The target, a T9SS type A sorting domain-containing protein from a Saprospiraceae bacterium (possibly one domain of it): MISFNSHQNFIKIEIFPNPAKENFVINVLDYNAEKMHLELFNLTGKRILIQRLFEGSNGIELGSVSSGVFVVKIFEQGRLVKSEKLIRL

The starting binder, a nanobody: QVQLQESGGGLVQSGGSLRLSCAASRNINSFVTMGWYRQAPGNQRELVASITRGGSINYVDSVKGRFTISRDIAENTVYLQMNSLNPEDTAVYYCKGLTARNRKVNNYWGKGTQVTVSS

Predicted structure:
Amino acid sequence: MISFNSHQNFIKIEIFPNPAKENFVINVLDYNAEKMHLELFNLTGKRILIQRLFEGSNGIELGSVSSGVFVVKIFEQGRLVKSEKLIRL
Amino acid sequence: QVQLQESGGGLVQSGGSLRLSCAASRNINSFVTMGWYRQAPGNQRELVASITRGGSINYVDSVKGRFTISRDIAENTVYLQMNSLNPEDTAVYYCKGLTARNRKVNNYWGKGTQVTVSS
């Protein structure tokens, strides 16, 4: 029988601030994360940006993105691991 | 207080090149992202290029293949190499740094450097 550590229950991935103005941050808290990336979608389902993510803090610039509601999708090795609504002001 | 200072702007003919520099008053690895924005008269400030602490680079489509963002951590400096310039690149170019702490973000802007491309 293998016991696991009683680790903190904070999520592995943090996304802030929301609402965002000209940028937001994705924190990848598990430094063993392999080949992660972000895709940002508008409400019509069009992908408006894609960005490789690395462990630690990743800044996402929205300078060319209009105000509105978006979906942030985060992938690890091509598998969706988080989906979250983002409001861009 | 954080200070960012741009240099390298000027007047150049169409087809020419310029290299912009942004000197930071603190270790540039303390920024989660640094980048370049530009603003032409009558327009909103727009993203040109960004580089994350982890090395992800983004460009606006209109500059891809012509502009290169880079950094020198030892010199606390971020660069924008601008090649094949055209009159539509005429703008004030601003350096920008993003920090994140305790789930809050702060944006720091330079004063800007003028780039003018004549035909």
């Amino acid at each position: 029988m293998i016991s696991f550590n009683s680790h903190q229950n904070f999520i592995k991935i943090e996304i802030f601030p929301n609402p965002a103005k000209e940028n937001f941050v994705i924190n990848v808290l598990d430094y063993n994360a392999e080949k992660m990336h972000l895709e940002l979608f508008n409400l019509t389902g069009k992908r408006i940006l894609i960005q490789r993510l690395f462990e630690g803090s990743n800044g996402i610039e929205l300078g060319s993105v209009s105000s509105g509601v978006f979906v942030v999708k985060i992938f690890e090795q091509g598998r969706l691991v988080k989906s979250e609504k983002l409001i861009r002001l | 207080q954080v200070q960012l200072q741009e240099s390298g702007g000027g007047l150049v003919q169409s087809g020419g090149s310029l290299r912009l520099s942004c000197a930071a008053s603190r270790n540039i690895n303390s920024f989660v992202t640094m980048g370049w924005y530009r603003q032409a008269p009558g327009n909103q400030r727009e993203l040109v290029a960004s580089i994350t602490r982890g090395g992800s680079i983004n460009y606006v489509d209109s500059v891809k293949g012509r502009f290169t963002i880079s950094r020198d951590i030892a010199e606390n400096t971020v660069y924008l190499q601008m090649n094949s310039l055209n009159p539509e690149d005429t703008a004030v170019y601003y350096c920008k740094g993003l920090t994140a702490r305790n789930r809050k973000v702060n944006n720091y802007w330079g004063k800007g450097t003028q780039v003018t491309v004549s035909s």

The site lay mostly on target strands, spanning Glu14 to Pro17, Glu22 to Val25, and much of Ile50 to Ser64. The binder's CDR3 covered the first two stretches, CDR2 met target Gln51 and Arg52, and CDR1 reached target Ser57 and Gly59. Binder Thr33, Tyr37, Leu47 and Lys96 gathered around target Glu61. Numbering runs sequentially along each chain and follows no antibody scheme. Every structure and outcome here was computed, with no binding measurements involved.

Step 1 made Leu98Trp in CDR3, where the leucine had rested against target Asn23. Predicted binding was weaker than for the starting design, which stayed the baseline. The indole spread over target Asn23, Phe24, Val25, Gly59 and Glu61 and hydrogen-bonded to the glutamate. However, binder Val32 left target Ser57, binder Thr33 lost its bond to the target Gly59 backbone, and binder Val105 left target Phe16. Fitting the larger ring may have displaced these neighbours.

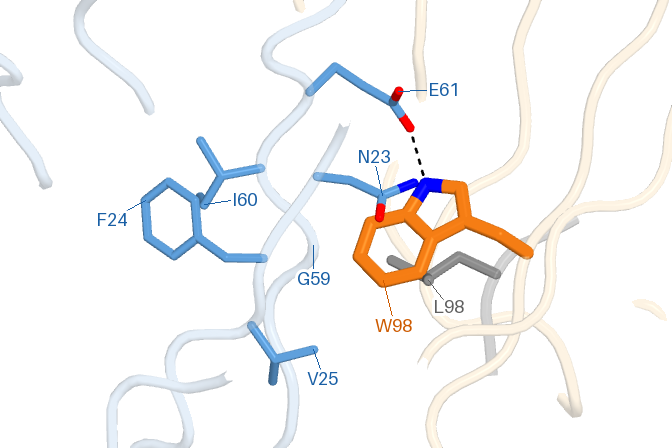
Leu98Trp, with the old side chain gray, the new one orange, and target residues including Asn23, Val25 and Glu61 blue. Throughout, dashed lines are the polar contacts of just the one model drawn; the text goes by what most predictions agree on, which may be fewer bonds.

Step 2 combined Gly54His/Leu98Trp/Val105Ile. Gly54 in CDR2 had grazed target Phe54, while in CDR3 Leu98 had met target Asn23 and Val105 target Phe16 and Pro17. The modelled interface improved, and this became the baseline. His54 packed against target Phe54, Ile105 lay on target Pro17 and Asn23, and Trp98 again bridged the strands and bonded to target Glu61. The same CDR1 contacts were lost, as was binder Asn58's bond to target Gln51. Since tryptophan alone had hurt, one or both accompanying edits probably made the difference.

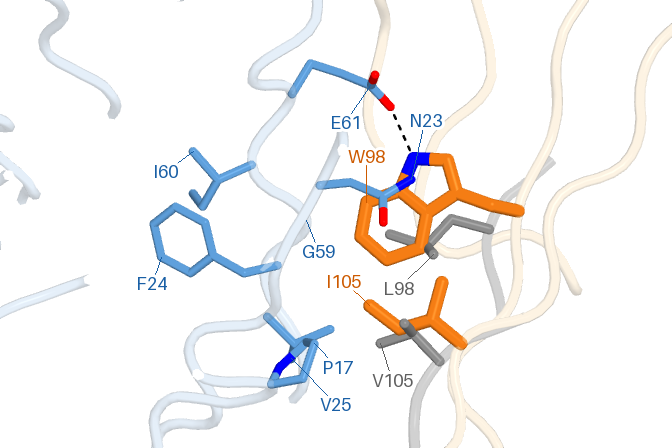
Leu98Trp and Val105Ile beside target Pro17, Asn23, Val25 and Glu61.

Step 3 tried Ser50Tyr/Ser56Gly/Ile105Tyr. The CDR2 serines had made only light contact, Ser50 with target Glu61 and Ser56 with target Gln51, Arg52 and Phe54; Ile105 had covered target Pro17 and Asn23. The set was predicted to destabilize the complex. Tyr50 hydrogen-bonded to target Gln51 and Tyr105 to the target Phe16 backbone, so the new contacts did not explain the result. Glycine may have loosened CDR2.

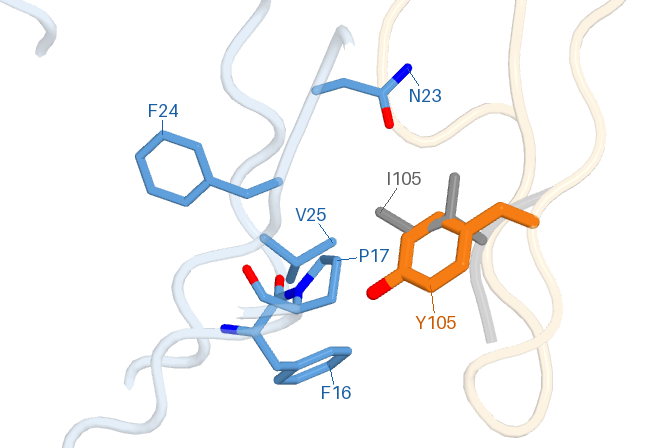
Ile105Tyr near target Phe16, Pro17 and Asn23.

Step 4 introduced Arg53Ser/Gly55Asp/Asn106Thr. Arg53 in CDR2 had brushed target Ser57, whereas nearby Gly55 and CDR3's Asn106 had no lasting target contact. Predicted binding was stronger, and all three edits were carried forward. None of the new residues gained a partner, although framework Tyr37 now packed against target Glu61. An indirect effect on loop shape was possible, but the contacts left the cause open.

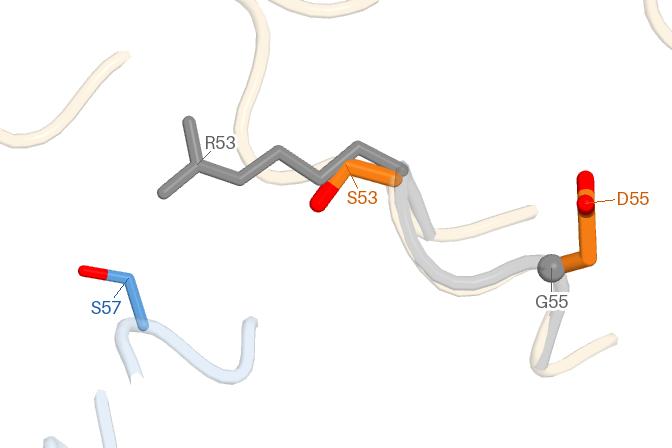
Arg53Ser and Gly55Asp with target Ser57.

Step 5 was Trp98Arg, replacing the ring that lay across target Asn23, Val25 and Gly59 and bonded to target Glu61. Predicted binding was far weaker, and the binder could not be placed reliably on the target. Arginine can pair with glutamate, but its flexible, charged chain was probably a poor substitute for a broad, flat ring on these strands.

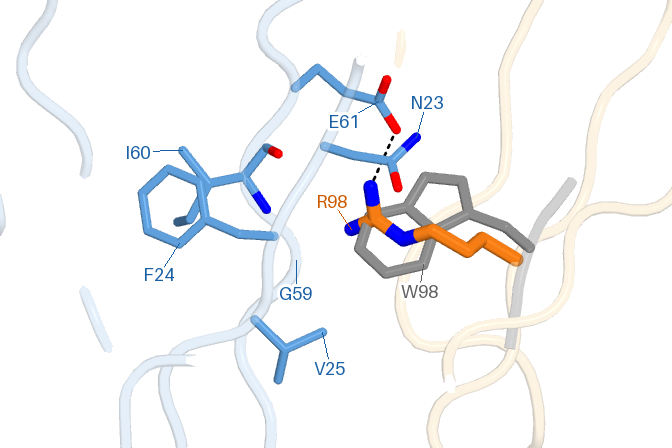
Trp98Arg with target Asn23, Val25, Gly59 and Glu61.

Step 6 made His54Tyr/Trp98Phe/Ile105Val. His54 had touched target Phe54 and bonded to the target Ser57 backbone, Trp98 had bonded to target Glu61, and Ile105 had met target Pro17 and Asn23. The modelled interface deteriorated sharply. Tyr54 kept target Phe54 and bonded to the target Glu55 backbone instead. Phe98 retained the packing but had no hydrogen-bond donor, Val105 only skimmed the surface, and binder Tyr37 and Leu47 stopped packing against target Glu61. These losses may have added up.

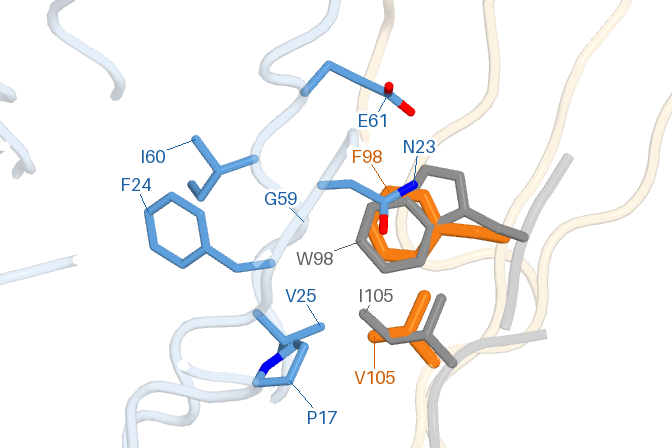
Trp98Phe and Ile105Val near target Pro17, Asn23 and Glu61.

Step 7, Ser56Val, changed a CDR2 serine in glancing contact with target Gln51, Arg52 and Phe54. It was predicted to stabilize the complex and joined the baseline. Valine packed against target Gln51 and Phe54, its branched, nonpolar side chain probably covering the aromatic ring's surroundings better than a small hydroxyl group could.

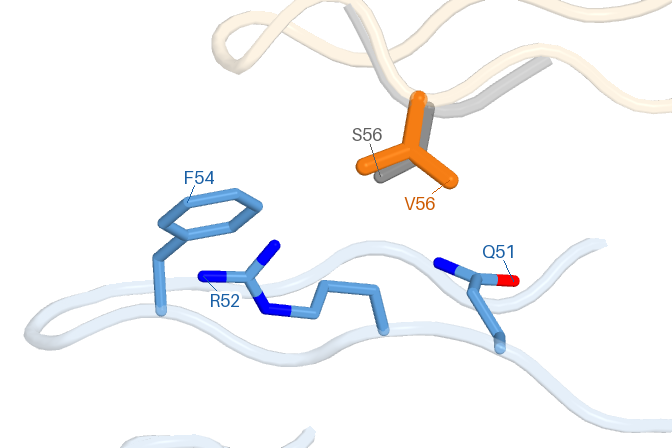
Ser56Val beside target Gln51, Arg52 and Phe54.

Step 8 combined Ser53Thr/Lys96Asn/Ile105Tyr. Ser53 had grazed target Ser57, Lys96 in CDR3 had formed a salt bridge with target Glu61, and Ile105 had rested on target Pro17 and Asn23. Predicted binding weakened greatly, with no dependable bound arrangement emerging. Losing the salt bridge to a short, neutral asparagine was a plausible cause, though the other edits could have contributed.

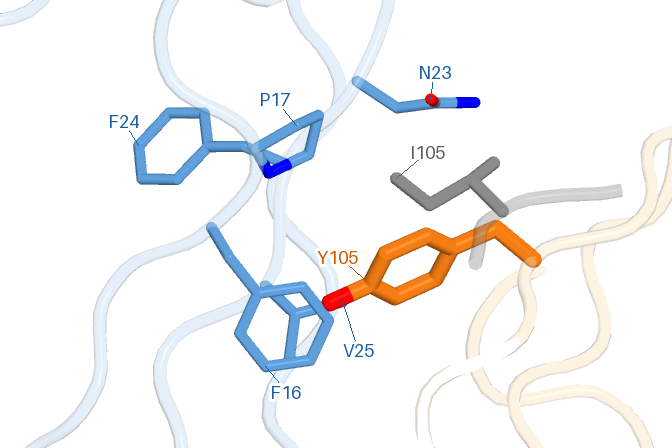
Ile105Tyr, laid onto the earlier design's pose, near target Phe16, Pro17 and Asn23.

Step 9 tried Val56Trp/Trp98Thr/Arg103Tyr. Val56 had touched target Gln51 and Phe54, and Trp98 target Asn23, Val25, Gly59 and Glu61. Arg103 in CDR3 had paired with target Glu14 and leaned on target Phe16. The modelled interface deteriorated. Trp56 met target Gln51 and Arg52, Thr98 only bonded to target Asn23, and Tyr103 traded the salt bridge for a hydrogen bond. New packing by binder Val32, Ala100 and Ile105 apparently did not compensate.

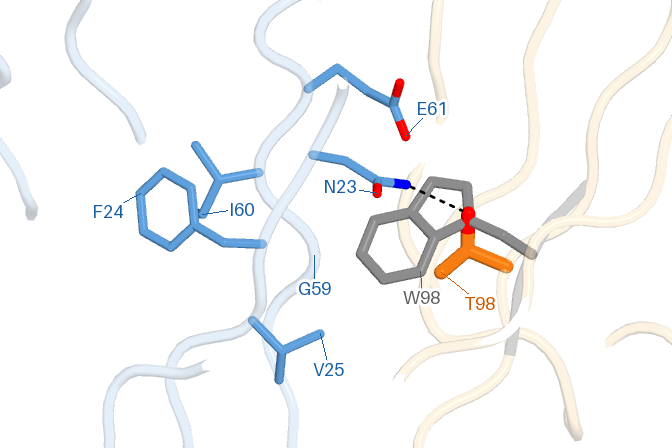
Trp98Thr with target Asn23, Val25, Gly59 and Glu61.

Step 10 made Thr33Ile/Asn58Arg/Ile105Leu. Thr33 in CDR1 had brushed target Gly59 and Glu61, Asn58 in CDR2 had brushed target Ile50 and Gln51, and Ile105 had covered target Pro17 and Asn23. Predicted binding was weaker. Yet Ile33 packed along target Gly59 to Glu61, Arg58 bonded to target Ser64 and the Glu61 backbone, and Leu105 added target Phe16 and Val25. These richer contacts offered no explanation.

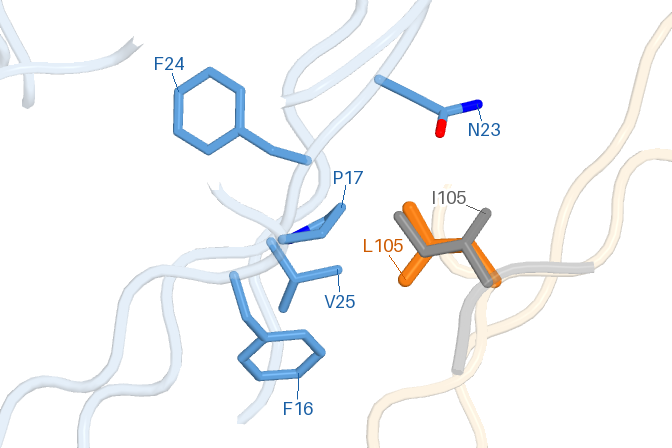
Ile105Leu near target Phe16, Pro17, Asn23 and Val25.

Step 11, His54Gly/Trp98Leu/Ile105Ala, changed the residues lying on target Phe54, on the target strands around Val25 and Gly59, and on target Pro17 and Asn23, respectively. It was predicted to destabilize the complex severely. Gly54 hardly reached target Phe54, Leu98 held only target Asn23, and Ala105 met target Phe16. Shrinking all three probably removed more packing than binder Val32 and Ala100 gained.

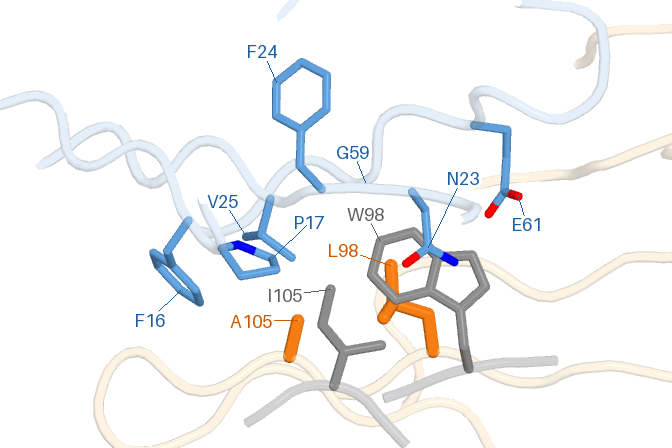
Trp98Leu and Ile105Ala with target Phe16, Asn23 and Glu61.

Step 12 was Thr33Ser, at the CDR1 position lightly touching target Gly59 and Glu61. Predicted binding was essentially unchanged, and the baseline kept threonine. Serine hydrogen-bonded to target Glu61 while binder Tyr37 lost contact with target Gly63. The changes may have cancelled, or the glutamate may have had enough partners already.

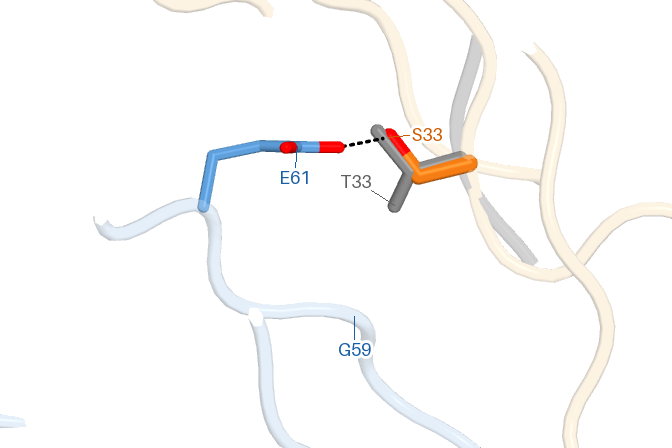
Thr33Ser beside target Gly59 and Glu61.

Step 13 made Asn107Lys in CDR3, where the amide had hydrogen-bonded to target Glu22 and Asn23. The modelled interface deteriorated. Lysine formed a salt bridge with target Glu22 but gave up target Asn23, which binder Ile105 also left, and binder Tyr37 lost target Gly63. A short amide serving both neighbours seemed to suit this spot better than a flexible charge.

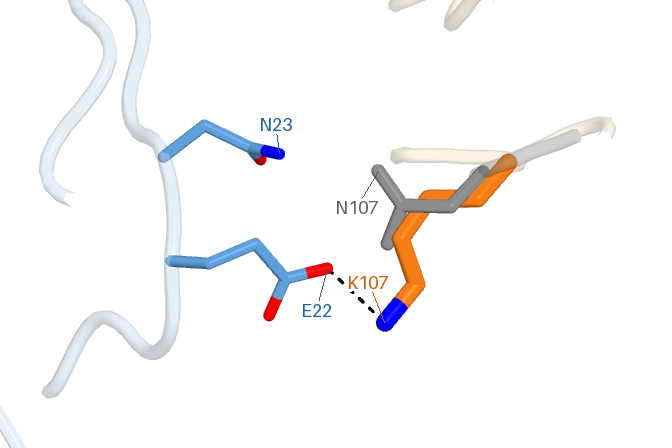
Asn107Lys beside target Glu22 and Asn23.

Step 14 introduced Val56His/Trp98Glu/Arg103Leu. Val56 had packed against target Gln51 and Phe54, Trp98 had bonded to target Glu61, and Arg103 had paired with target Glu14. Predicted binding was much weaker, and the model settled on no trustworthy placement. Putting an acid near target Glu61 while removing a positive partner for target Glu14 probably made a poor electrostatic match.

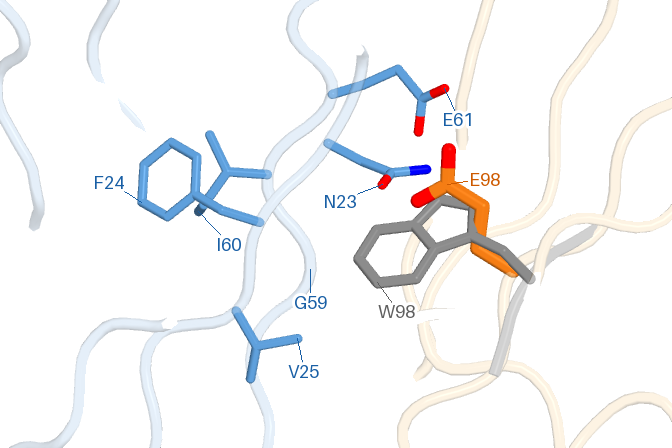
Trp98Glu, laid onto the earlier design's pose, near target Asn23, Val25 and Glu61.

Step 15 tried His54Tyr/Trp98Leu/Ile105Val. His54 had met target Phe54, Trp98 had spanned target Asn23, Val25, Gly59 and Glu61, and Ile105 had touched target Pro17 and Asn23. The combination was predicted to destabilize the complex. Tyr54 stayed on target Phe54 and bonded to the target Glu55 backbone, and Val105 packed against target Phe16, Pro17 and Val25. Leu98 reached only target Asn23, which may have been the main cost.

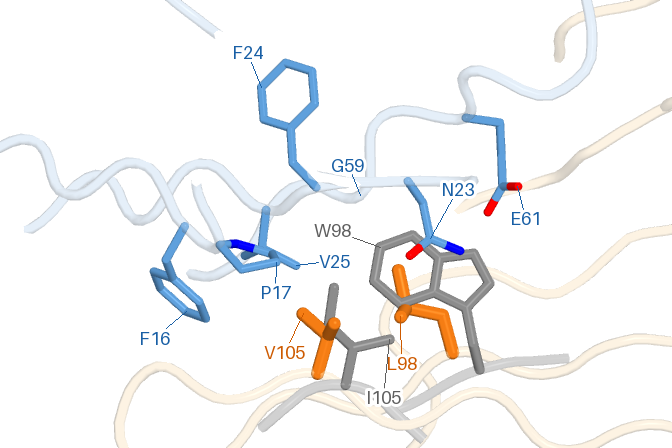
Trp98Leu and Ile105Val with target Phe16, Pro17, Asn23 and Val25.

Step 16, His54Gly/Trp98Leu/Ile105Gln, replaced the same baseline residues, with the same target partners. The modelled interface deteriorated greatly. Gln105 touched target Pro17 and bonded to target Asn23, but Gly54 and Leu98 again covered little. Binder Ser50 also left target Glu61, and binder Asn107 lost its bond to target Glu22. The new polar contact apparently could not replace the ring packing.

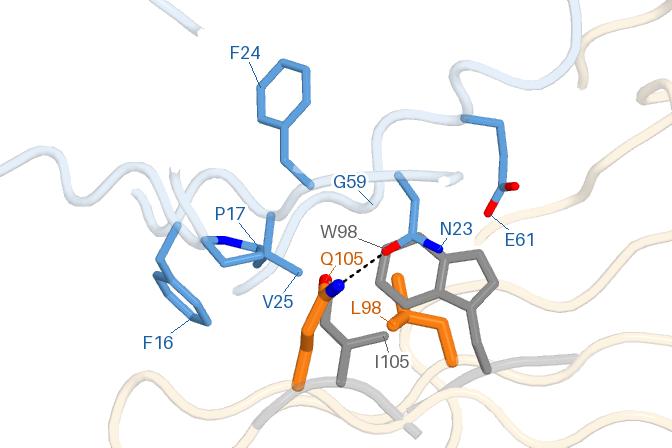
Trp98Leu and Ile105Gln near target Pro17, Asn23 and Glu61.

Step 17 combined Ser50Asn/Lys96Arg/Asn107Lys. Ser50 had packed against target Glu61, Lys96 had paired with its charge, and Asn107 had bonded to target Glu22 and Asn23. Predicted binding was far weaker. Asn50 kept its contact, Arg96 formed salt bridges with target Glu22 and Glu61, and Lys107 also paired with target Glu22. Lys107 had already hurt alone, and crowding long cations around one glutamate may have added to that.

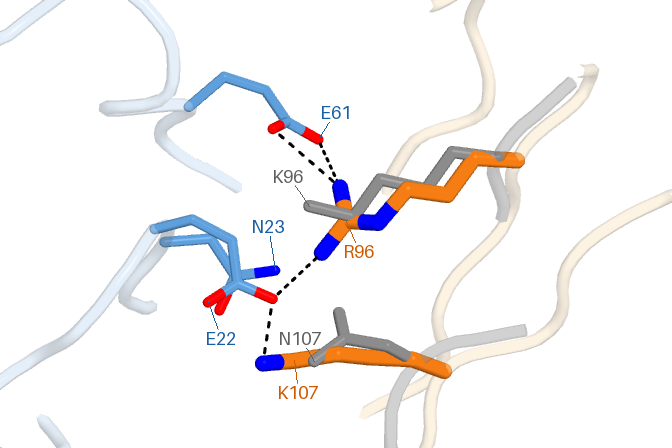
Lys96Arg and Asn107Lys with target Glu22, Asn23 and Glu61.

Step 18 made His54Gly alone, where the imidazole had rested on target Phe54. It was predicted to destabilize the complex strongly. Glycine scarcely touched that ring, and no other contact changed. This pointed to ring-against-ring packing as an important contribution, although extra flexibility in CDR2 may also have mattered.

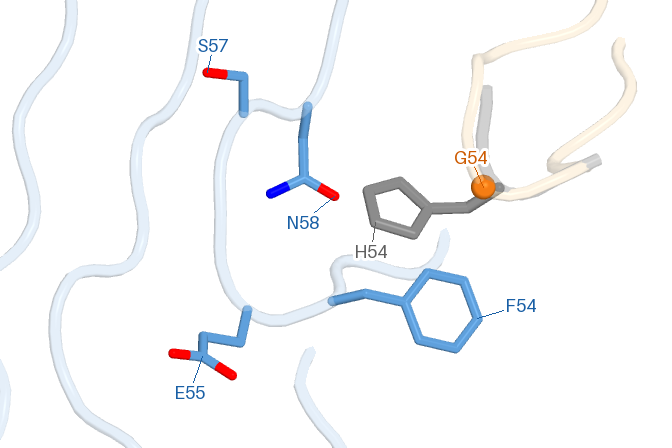
His54Gly near target Phe54, Glu55 and Ser57.

Step 19 tried His54Gly/Trp98Leu/Ala100Val. His54 had lain on target Phe54, Trp98 on the strands beside target Glu61, and Ala100 in CDR3 had grazed target Phe16 and Val25. The modelled interface deteriorated sharply. Val100 packed against both of those partners and CDR1 regained contacts, but Gly54 and Leu98 covered little, while binder Leu47 left target Gly63 and binder Ser50 left target Glu61. Judging by step 18, the glycine alone could have accounted for a large loss.

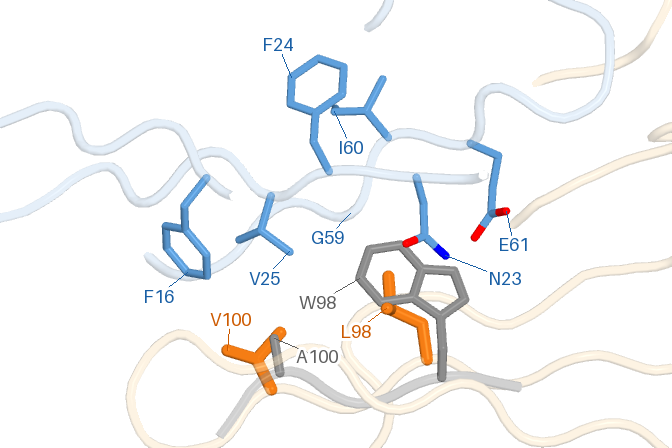
Trp98Leu and Ala100Val with target Phe16, Asn23 and Val25.

The best design was the baseline set in step 7, carrying Arg53Ser/Gly54His/Gly55Asp/Ser56Val/Leu98Trp/Val105Ile/Asn106Thr. Its interface was modelled with confidence, and its predicted binding was far stronger than the starting design's.

Its sequence: QVQLQESGGGLVQSGGSLRLSCAASRNINSFVTMGWYRQAPGNQRELVASITSHDVINYVDSVKGRFTISRDIAENTVYLQMNSLNPEDTAVYYCKGWTARNRKITNYWGKGTQVTVSS

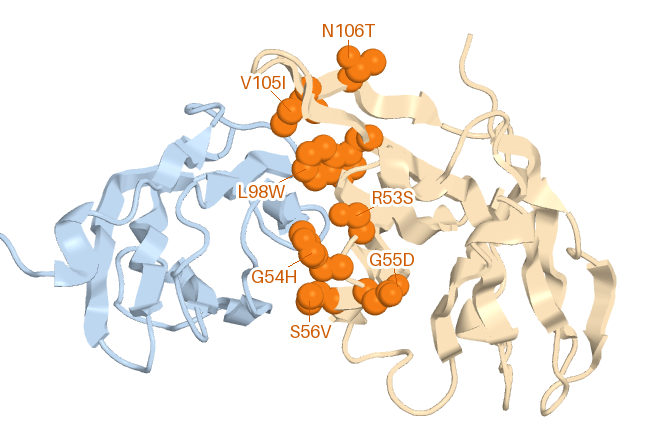
The whole final complex, with the target pale blue, the binder pale orange, and side chains that differ from the start as orange spheres.

The predictions favored a binder that covered target Phe54 with a ring at position 54 and a compact nonpolar side chain at 56. His54 and Val56 were each supported by a single-edit comparison. At target Glu61, the favored design supplied a salt bridge from Lys96, hydrogen bonds from Tyr37 and Trp98, and packing from Leu47 and Ser50. The broad indole at 98 depended on context: it hurt when added alone, yet every later variant that replaced it fared worse, usually with other edits present. Further along CDR3, the preferred arrangement had positive Arg103 at target Glu14 and Phe16, aliphatic Ile105 on target Pro17 and Asn23, and the Asn107 amide between target Glu22 and Asn23, though positions 103 and 105 were never edited alone.

The predictions disfavored glycine at binder position 54, arginine at 98 and lysine at 107, as well as combinations that put an acid at 98 or removed the positive charge at 96 or 103. Extra contacts and salt bridges were not enough to strengthen predicted binding, particularly when they came at the expense of existing ring packing or hydrogen bonds.